# Fitting a nanobody to a maple TF-B3 domain

How can one protein surface satisfy positively charged lysines, polar groups and exposed oily side chains at once? That is the problem at this site on a TF-B3 domain-containing protein from Acer, where a binder must reach across both helix and loops.

Target sequence: MASIFTKPLSKTDVSHRLAIPSKKLNEITTLSLGKKVRIPVIDATGRQWSFLLSTRNKGKFLKPVISGKEWLEFVKKKQLRKGDYITLCRETNQNKEVRFRIGIKYTGISIVLFGATIRTS

Starting nanobody: EVQLQESGGGLVQAGGSLRLSCAASGSIVSENIMGWYRQAPGKQREVVAVIFPNGGTRYVDSVKGRFTISRDNAKNTVYLQMNSLKPEDTAVYYCNVPADEDEEPYEWGKGTLVTVSS

A model of the two together, with the target as the first chain:
Amino acid sequence: MASIFTKPLSKTDVSHRLAIPSKKLNEITTLSLGKKVRIPVIDATGRQWSFLLSTRNKGKFLKPVISGKEWLEFVKKKQLRKGDYITLCRETNQNKEVRFRIGIKYTGISIVLFGATIRTS
Amino acid sequence: EVQLQESGGGLVQAGGSLRLSCAASGSIVSENIMGWYRQAPGKQREVVAVIFPNGGTRYVDSVKGRFTISRDNAKNTVYLQMNSLKPEDTAVYYCNVPADEDEEPYEWGKGTLVTVSS
């Protein structure tokens, strides 16, 4: 398993779409510029998410993004906030099948209340 | 000072070939993703090809198989070999570094005009 990137989440990352470092796109997909693909990504609990990855080709800034309902639901379910870190990892099995995994490092304060973790501001 | 300078454009017949060059200052080419862009009259500038620091390349579908991006790190130069040119490839071509939101892109050069006649 090899790390592709680790980044702190921006406000835009948690509210709209995750910006992917442009230099790392080739480690994620062979997708042509200006196209979209769903990529399966497995979290630490073993749940698989179907993230929409877009490669853009118009405008001044051409960053690839992960967007859509699955990303926003992931943010909500994991209670991600600006400043938390995510790590995207790649692993290749013996059949050359690629899997992606996403890890989280929280940087905010949390408490446990009635068996639930509650993140404070 | 100009940090990126495009050259090699011209008038060619459909089916012809051209090779564009992008001369860069400093170490821009070896350390960055380098991209070729084009802008047709009245259209938004769009990227057509990129080359990554590890040498990998990516294209838009409309040029895949016809255009080849390459580089020479020692000369700080990026190239675009354009084969099987079509009239719809007519545009001003530019090179630059595709930037993320947290990066400062370089100023655009004047570009180099490619005109493909039918």

Nothing here is measured in a lab: the structures and the effects of substitutions all come from computer prediction. Numbering runs sequentially along each chain, without an antibody numbering scheme. Substitutions are always in the binder, and each design is built on and compared with the current lead, initially the starting nanobody.

## Across the three CDR loops

Q: Design 1 changes proline 98 to tyrosine and glutamate 103 to aspartate in CDR3. Pro98 rests on target Leu62, while Glu103 has no steady partner. Is this a gain or a loss for binding?

A: Seemingly a large predicted loss, with no reliable bound arrangement. Tyrosine may be too bulky beside target Leu62, though the shorter acid could contribute.

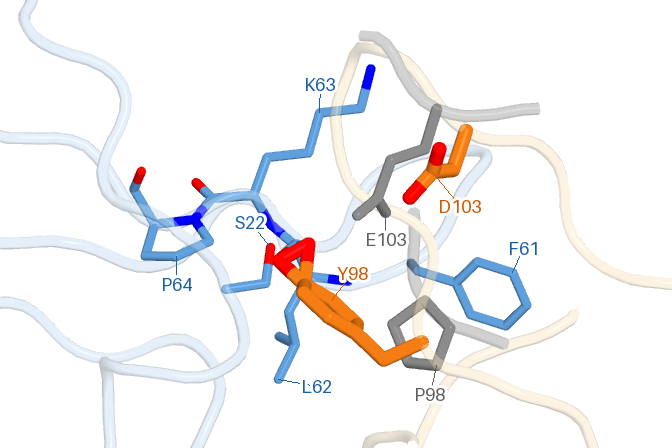
Tyrosine 98 and aspartate 103 near target Phe61, Leu62 and Lys63, with old side chains gray, new ones orange and target residues blue. Each close-up shows one of several predicted models, with close polar atoms joined by dashes; the description keeps to bonds found in a majority of the models.

Q: Design 2 changes isoleucine 33 to leucine, arginine 58 to asparagine and aspartate 100 to glutamate. Ile33 (CDR1) touches target Ser22 and Lys23. Arg58 (CDR2) hydrogen-bonds to target Asn26 and the Thr29 backbone and lies against Thr30 and Leu33. Asp100 hydrogen-bonds to target Ser22. Might it bind more poorly?

A: No; it is predicted to bind better and becomes the current lead. Leucine keeps isoleucine's contacts. Asn58 bonds to the target's Leu31 backbone and still touches its Leu33, while Glu100 keeps a bond to the Ser22 backbone and reaches Pro21. Binder Pro53 and Asn54 engage target Lys23 and Asn26, as framework contacts with target Asn57 disappear. The binder may sit better against the helix, but no one substitution can take the credit.

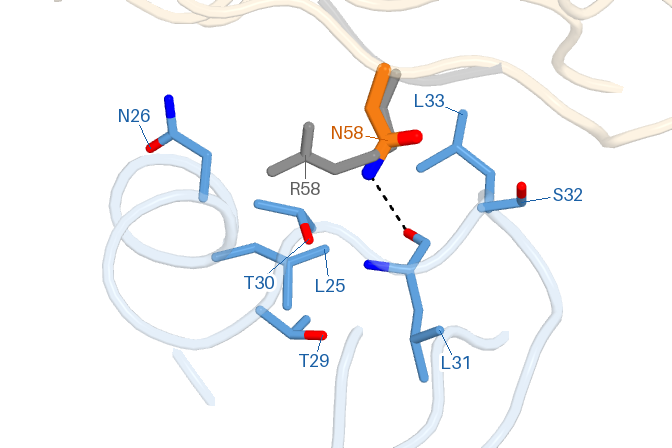
Arginine 58 to asparagine beside target Asn26, Leu31 and Leu33.

Q: Design 3 changes valine 50 to phenylalanine in CDR2, where the valine nestles against target Leu33. How would you characterise the outcome?

A: Severely impaired predicted binding, without a convincing complex. Both side chains are oily, so the ring's size is the likely problem.

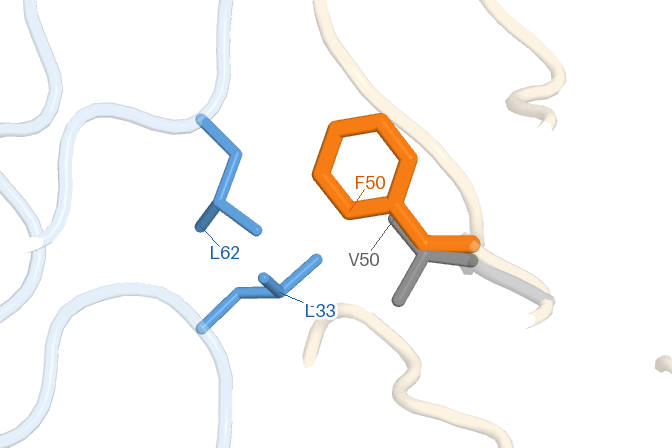
Valine 50 to phenylalanine near target Leu33 and Leu62.

Q: Design 4 changes asparagine 32 to serine, leucine 33 to asparagine and glutamate 101 to tyrosine. The old residues respectively graze target Lys23, touch Ser22 and Lys23, and graze Ala19. Is this beneficial, detrimental or neutral?

A: Detrimental, by prediction. Ser32 remains peripheral, Asn33 hydrogen-bonds to target Ser22 and still touches Lys23, and Tyr101 settles on Ala19. These added contacts do not explain the decline; losing an oily side chain or a negative charge might.

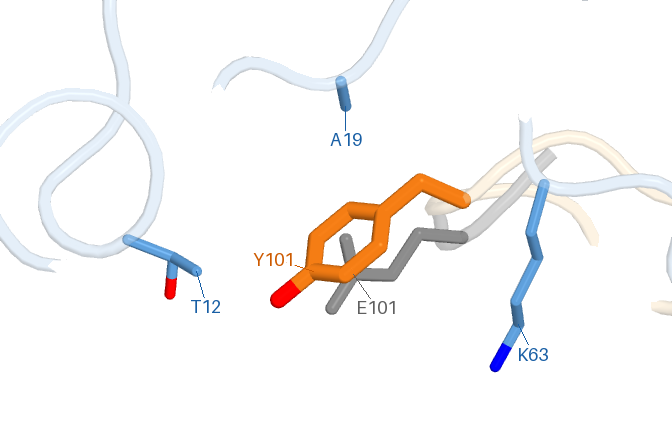
Glutamate 101 to tyrosine near target Ala19 and Lys63.

Q: Design 5 changes glutamate 31 to lysine and proline 98 to isoleucine. Glu31 bonds through its backbone to target Lys23, and Pro98 rests on Leu62. Does this make a better binder?

A: Yes, in the model, and it becomes the current lead. Lys31 only brushes target Lys23, but Ile98 covers both Phe61 and Leu62. Binder Ala99 and Glu100 gain bonds to the target backbone at Lys60 and Lys23. Isoleucine plausibly fills the oily patch without tyrosine's bulk, although its effect is not isolated.

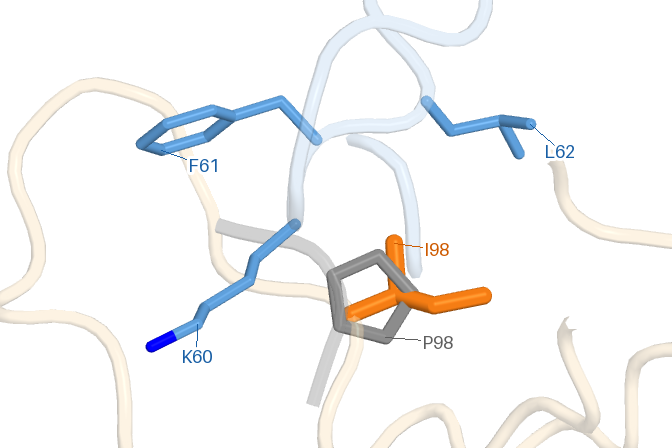
Proline 98 to isoleucine beside target Phe61 and Leu62.

## Facing the target's helix

Q: Design 6 changes glutamate 100 to tryptophan. Glu100 lies against target Pro21 and Ser22, bonding to the Ser22 side chain and the backbone of Ser22 and Lys23. Is it worth synthesizing for tighter binding?

A: No, predicted binding is far worse, with no dependable placement. A carboxylate can accept hydrogen bonds from exposed backbone NH groups at the start of a helix, a job tryptophan's bulky ring probably cannot do.

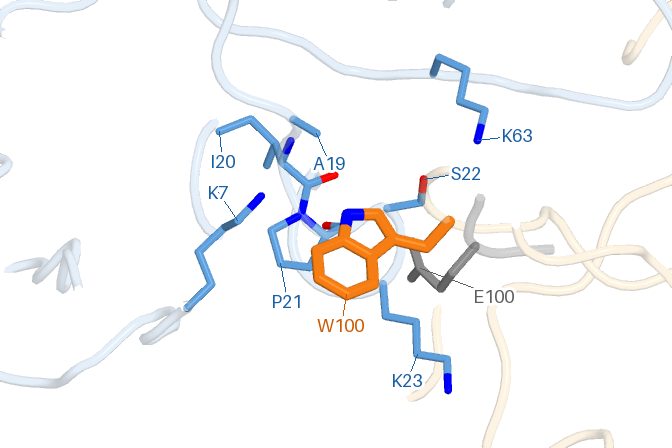
Glutamate 100 to tryptophan near target Pro21, Ser22 and Lys23.

Q: Design 7 changes phenylalanine 52 to asparagine, glutamate 100 to aspartate and tyrosine 106 to glutamine. Phe52 (CDR2) covers target Lys23, Leu25 and Asn26, Glu100 holds Ser22 and Lys23, and the Tyr106 backbone bonds to Lys60. Gain or loss?

A: Apparently a heavy loss, as the model finds no trustworthy complex. Two rings vanish and an acid shortens, so blame is hard to assign.

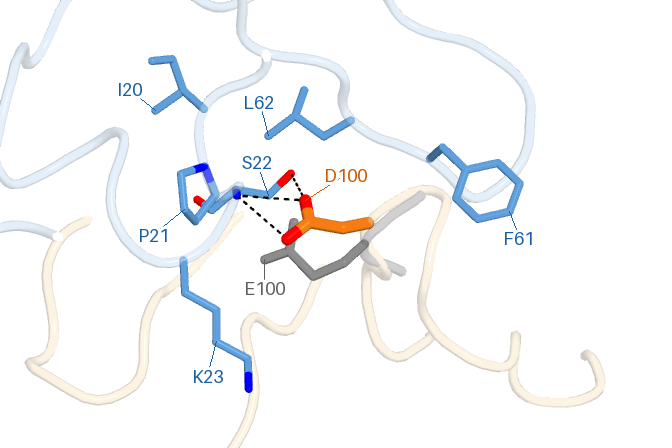
Glutamate 100 to aspartate near target Pro21, Ser22 and Lys23.

Q: Design 8 changes leucine 33 to asparagine and asparagine 54 to serine. Binder Leu33 touches target Ser22, and Asn54 hydrogen-bonds to target Asn26. Should we expect poorer binding?

A: Yes, much poorer binding is expected, and the docking is uncertain. Serine may be too short to reach target Asn26, while position 33 loses its oily surface.

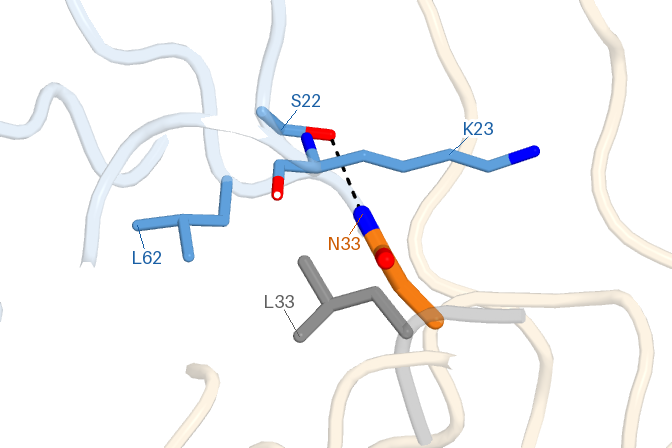
Leucine 33 to asparagine near target Ser22 and Lys23.

Q: Design 9 changes leucine 33 to tyrosine and phenylalanine 52 to tyrosine. The leucine meets target Ser22, and the phenylalanine spans Lys23, Leu25 and Asn26. What happens to binding?

A: It is badly impaired in the prediction, with no settled complex. A ring at 33 or an extra hydroxyl at 52 could crowd the helix.

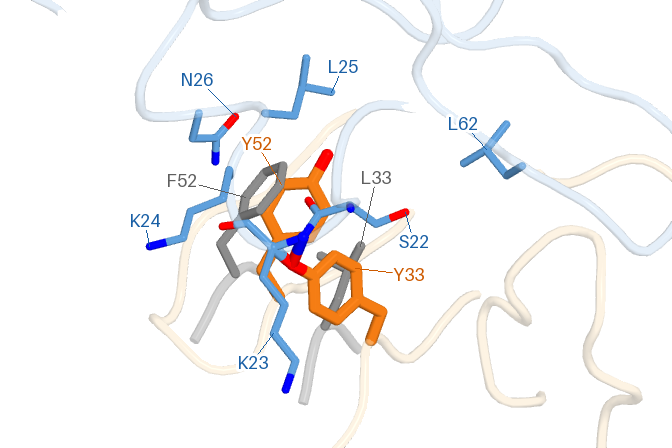
Tyrosines at 33 and 52 beside target Ser22, Lys23, Leu25 and Asn26.

Q: Design 10 changes only phenylalanine 52 to glutamine, at the contact with target Lys23, Leu25 and Asn26. Which label fits: beneficial, detrimental or neutral?

A: Strongly detrimental, as computed, leaving no credible binding geometry. This isolates Phe52, whose flat, nonpolar face probably covers target Leu25 and the hydrocarbon stem of Lys23 in a way a flexible amide cannot.

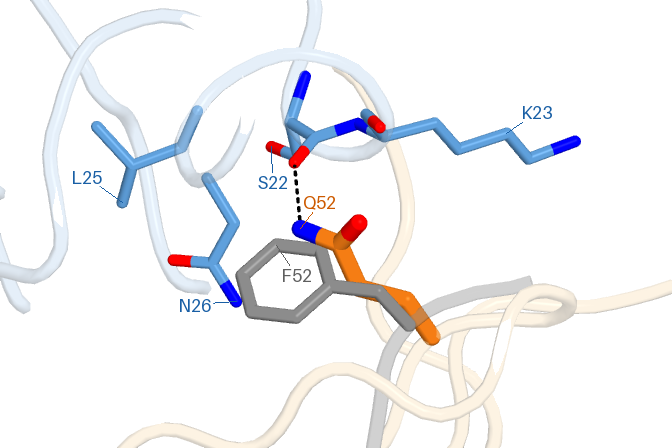
Phenylalanine 52 to glutamine near target Lys23, Leu25 and Asn26.

Q: Design 11 changes leucine 33 to phenylalanine and phenylalanine 52 to leucine, exchanging the side chains that touch target Ser22 and the Lys23, Leu25 and Asn26 patch. Is the binder any better?

A: No, it is predicted to be far worse and cannot be placed reliably. The composition is unchanged, suggesting that shape at each position matters beyond oiliness.

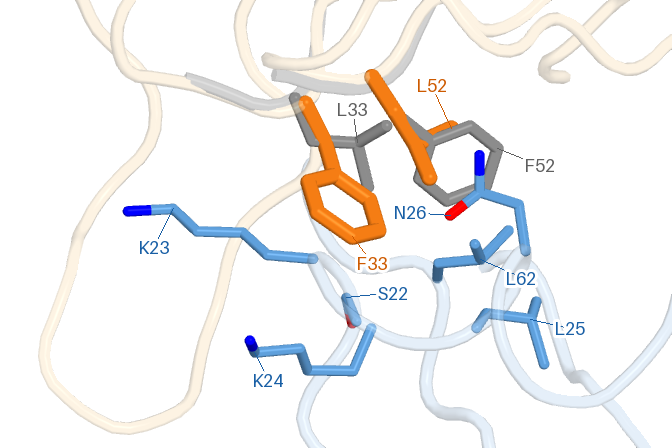
Phenylalanine 33 and leucine 52, laid onto the earlier design's pose, near target Ser22, Lys23 and Leu25.

Q: Design 12 changes leucine 33 to phenylalanine and glutamate 101 to leucine. Binder Leu33 contacts target Ser22, and Glu101 now forms a salt bridge with target Lys63. Is it worth making?

A: No, predicted binding falls sharply, with no clear docking. Crowding at 33, removal of the charge pair, or both may be responsible.

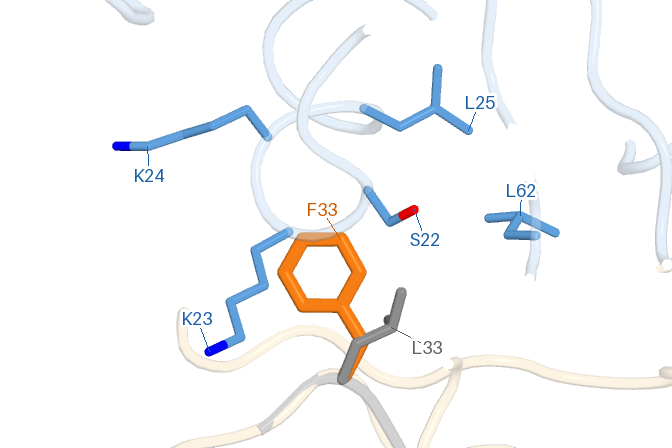
Leucine 33 to phenylalanine, laid onto the earlier design's pose, near target Ser22 and Lys23.

## Along the target's loops

Q: Design 13 changes alanine 99 to proline in CDR3. Ala99 touches target Phe61 and makes a backbone-to-backbone bond with Lys60. Would you call this a gain or a loss?

A: Seemingly a gain in predicted binding, and it becomes the current lead. Proline has no backbone NH and gives up that bond, but it leans on both target Lys60 and Phe61. Binder Tyr37 also regains contact with Lys60, while Glu100 loses its bond to the Ser22 side chain. The ring may hold CDR3 in a suitable shape.

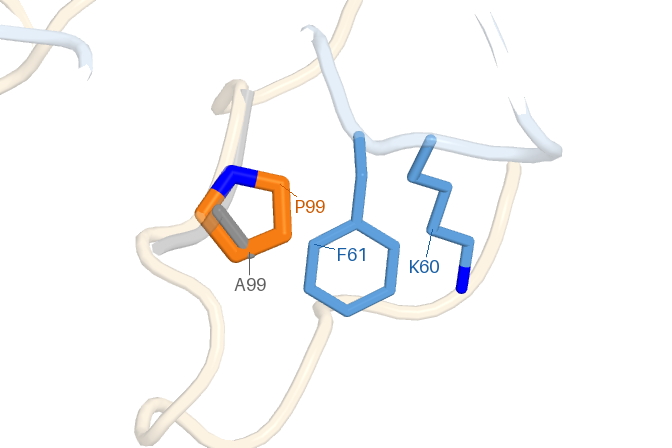
Alanine 99 to proline beside target Lys60 and Phe61.

Q: Design 14 changes valine 50 to tyrosine and tyrosine 106 to arginine. Val50 touches target Leu33, and the Tyr106 backbone bonds to target Lys60. Might binding suffer?

A: Yes, poorer binding is expected. Arg106 keeps the backbone bond, but Tyr50 meets target Leu62 instead, and binder Asn58 and Tyr59 lose hold of target Leu33. A ring at 50 again seems to fit poorly, though a complex survives here and arginine may share the blame.

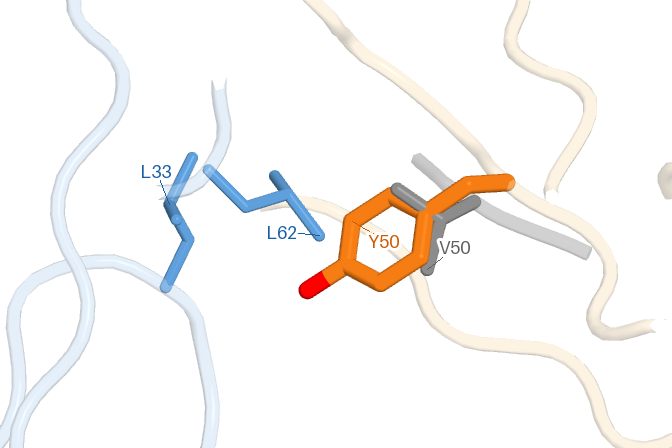
Valine 50 to tyrosine near target Leu33 and Leu62.

Q: Design 15 changes proline 99 to leucine, where the proline leans on target Lys60 and Phe61. How would you describe the effect?

A: Impaired binding is predicted. Leucine keeps both contacts and restores the backbone bond to target Lys60. Since alanine also makes that bond and trails proline, rigidity probably matters more here.

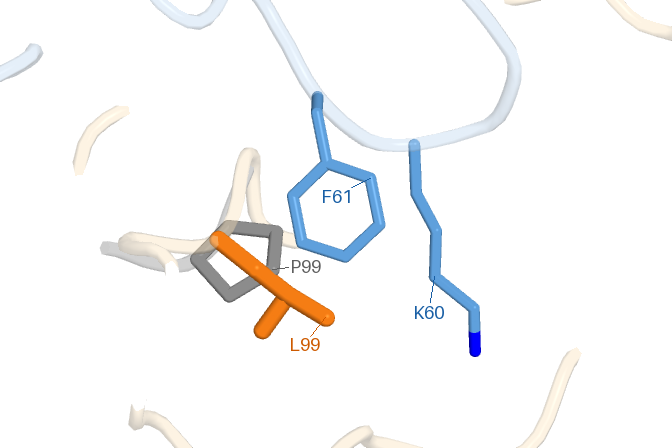
Proline 99 to leucine beside target Lys60 and Phe61.

Q: Design 16 changes proline 53 to leucine, asparagine 96 to glycine and proline 99 to arginine. Pro53 rests on target Lys23, Asn96 grazes Lys60, and Pro99 meets Lys60 and Phe61. Beneficial, detrimental or neutral?

A: Highly detrimental in the model, with no believable complex. All three substitutions could loosen the loops, and arginine brings positive charge near target Lys60.

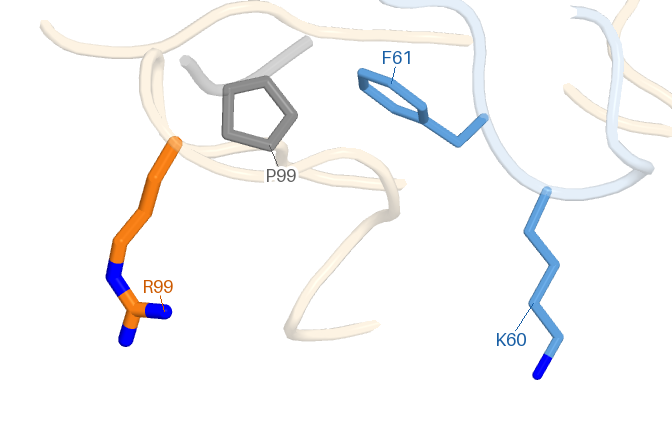
Proline 99 to arginine near target Lys60 and Phe61.

## Around target Ser22 and Lys23

Q: Design 17 changes proline 53 to aspartate in CDR2, where the proline presses against target Lys23. Does this improve the binder?

A: No, it is predicted to be worse. Aspartate hardly reaches the lysine and forms no salt bridge, and binder Tyr37 slips off target Lys60. A nearby opposite charge seems a poor replacement for proline's snug fit.

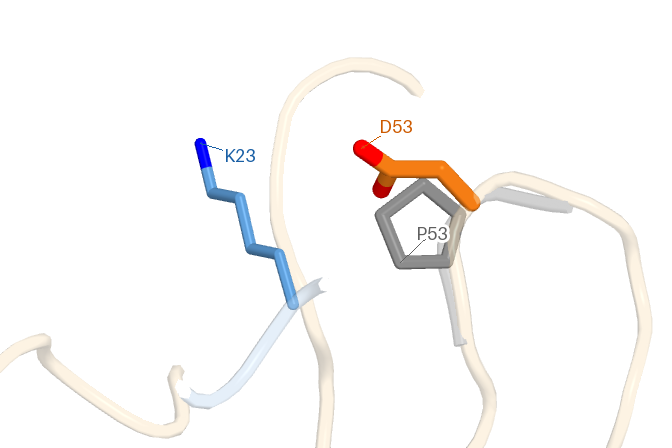
Proline 53 to aspartate near target Lys23.

Q: Design 18 changes leucine 33 to isoleucine and glutamate 100 to aspartate, restoring two starting residues. Binder Leu33 touches target Ser22; Glu100 touches Pro21 and Ser22 and bonds to the Ser22 and Lys23 backbone. Is it worth synthesizing?

A: No, the model suggests it binds worse. Ile33 touches target Ser22 and Lys23, but Asp100 keeps only the Ser22 backbone bond, and binder Pro53 leaves Lys23. New framework bonds to target Asn57, Lys58 and Gly59 do not compensate. Glutamate's extra reach may matter, though the pair is not separated.

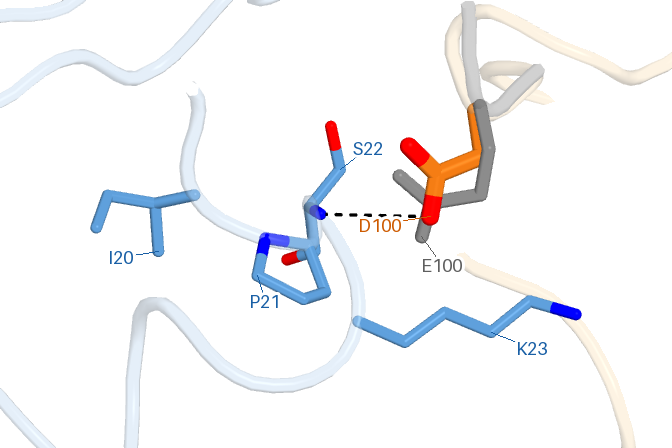
Glutamate 100 to aspartate near target Pro21, Ser22 and Lys23.

Q: Design 19 changes leucine 33 to asparagine and glutamate 100 to methionine. Both old residues touch target Ser22, and Glu100 also bonds to the helix backbone. Gain or loss, in your view?

A: Seemingly a steep predicted loss, with no secure placement. Methionine offers length without a carboxylate, and asparagine at 33 could add to the damage.

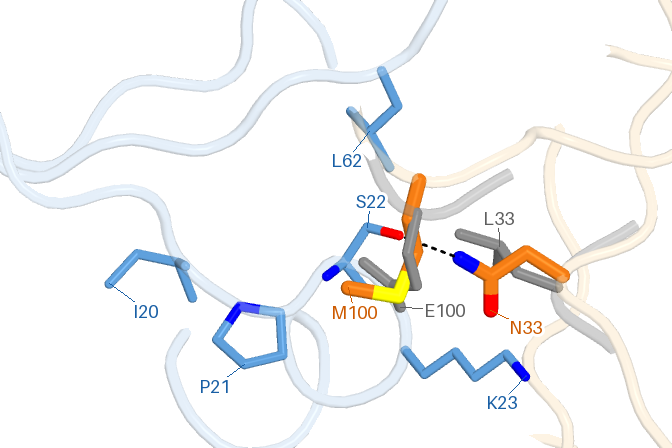
Methionine 100 and asparagine 33 near target Pro21, Ser22 and Lys23.

## What this target wants

Design 13 is the best overall, carrying Lys31, Leu33, Asn58, Ile98, Pro99 and Glu100. It is predicted to bind far better than the starting nanobody, although its modelled interface is only moderately certain.

Final sequence: EVQLQESGGGLVQAGGSLRLSCAASGSIVSKNLMGWYRQAPGKQREVVAVIFPNGGTNYVDSVKGRFTISRDNAKNTVYLQMNSLKPEDTAVYYCNVIPEEDEEPYEWGKGTLVTVSS

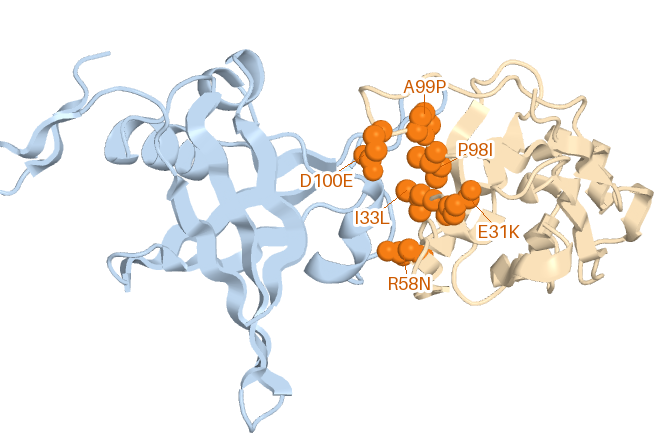
The whole final complex, with the target pale blue, the binder pale orange and side chains that differ from the start as orange spheres.

At the target's helix, the predictions favor a long acid at binder position 100 for the Ser22 and Lys23 backbone, phenylalanine at 52 and proline at 53. Leucine at 33 and asparagine at 54 also look preferable, though neither is tested alone.

At the target's loops, they favor a small oily residue at 50 against target Leu33, with Asn58 alongside, and isoleucine at 98 and rigid proline at 99 against target Lys60, Phe61 and Leu62. Binder Asp61, Glu101 and Glu103 pair with target Lys35, Lys63 and Lys23, respectively.

The predictions argue against rings at 50 and 100, polar replacements at 52 and 53, and, less directly, aromatic residues at 33 and 98. Above all, they discourage trading a well-fitting shape for an extra hydrogen bond or a promising charge.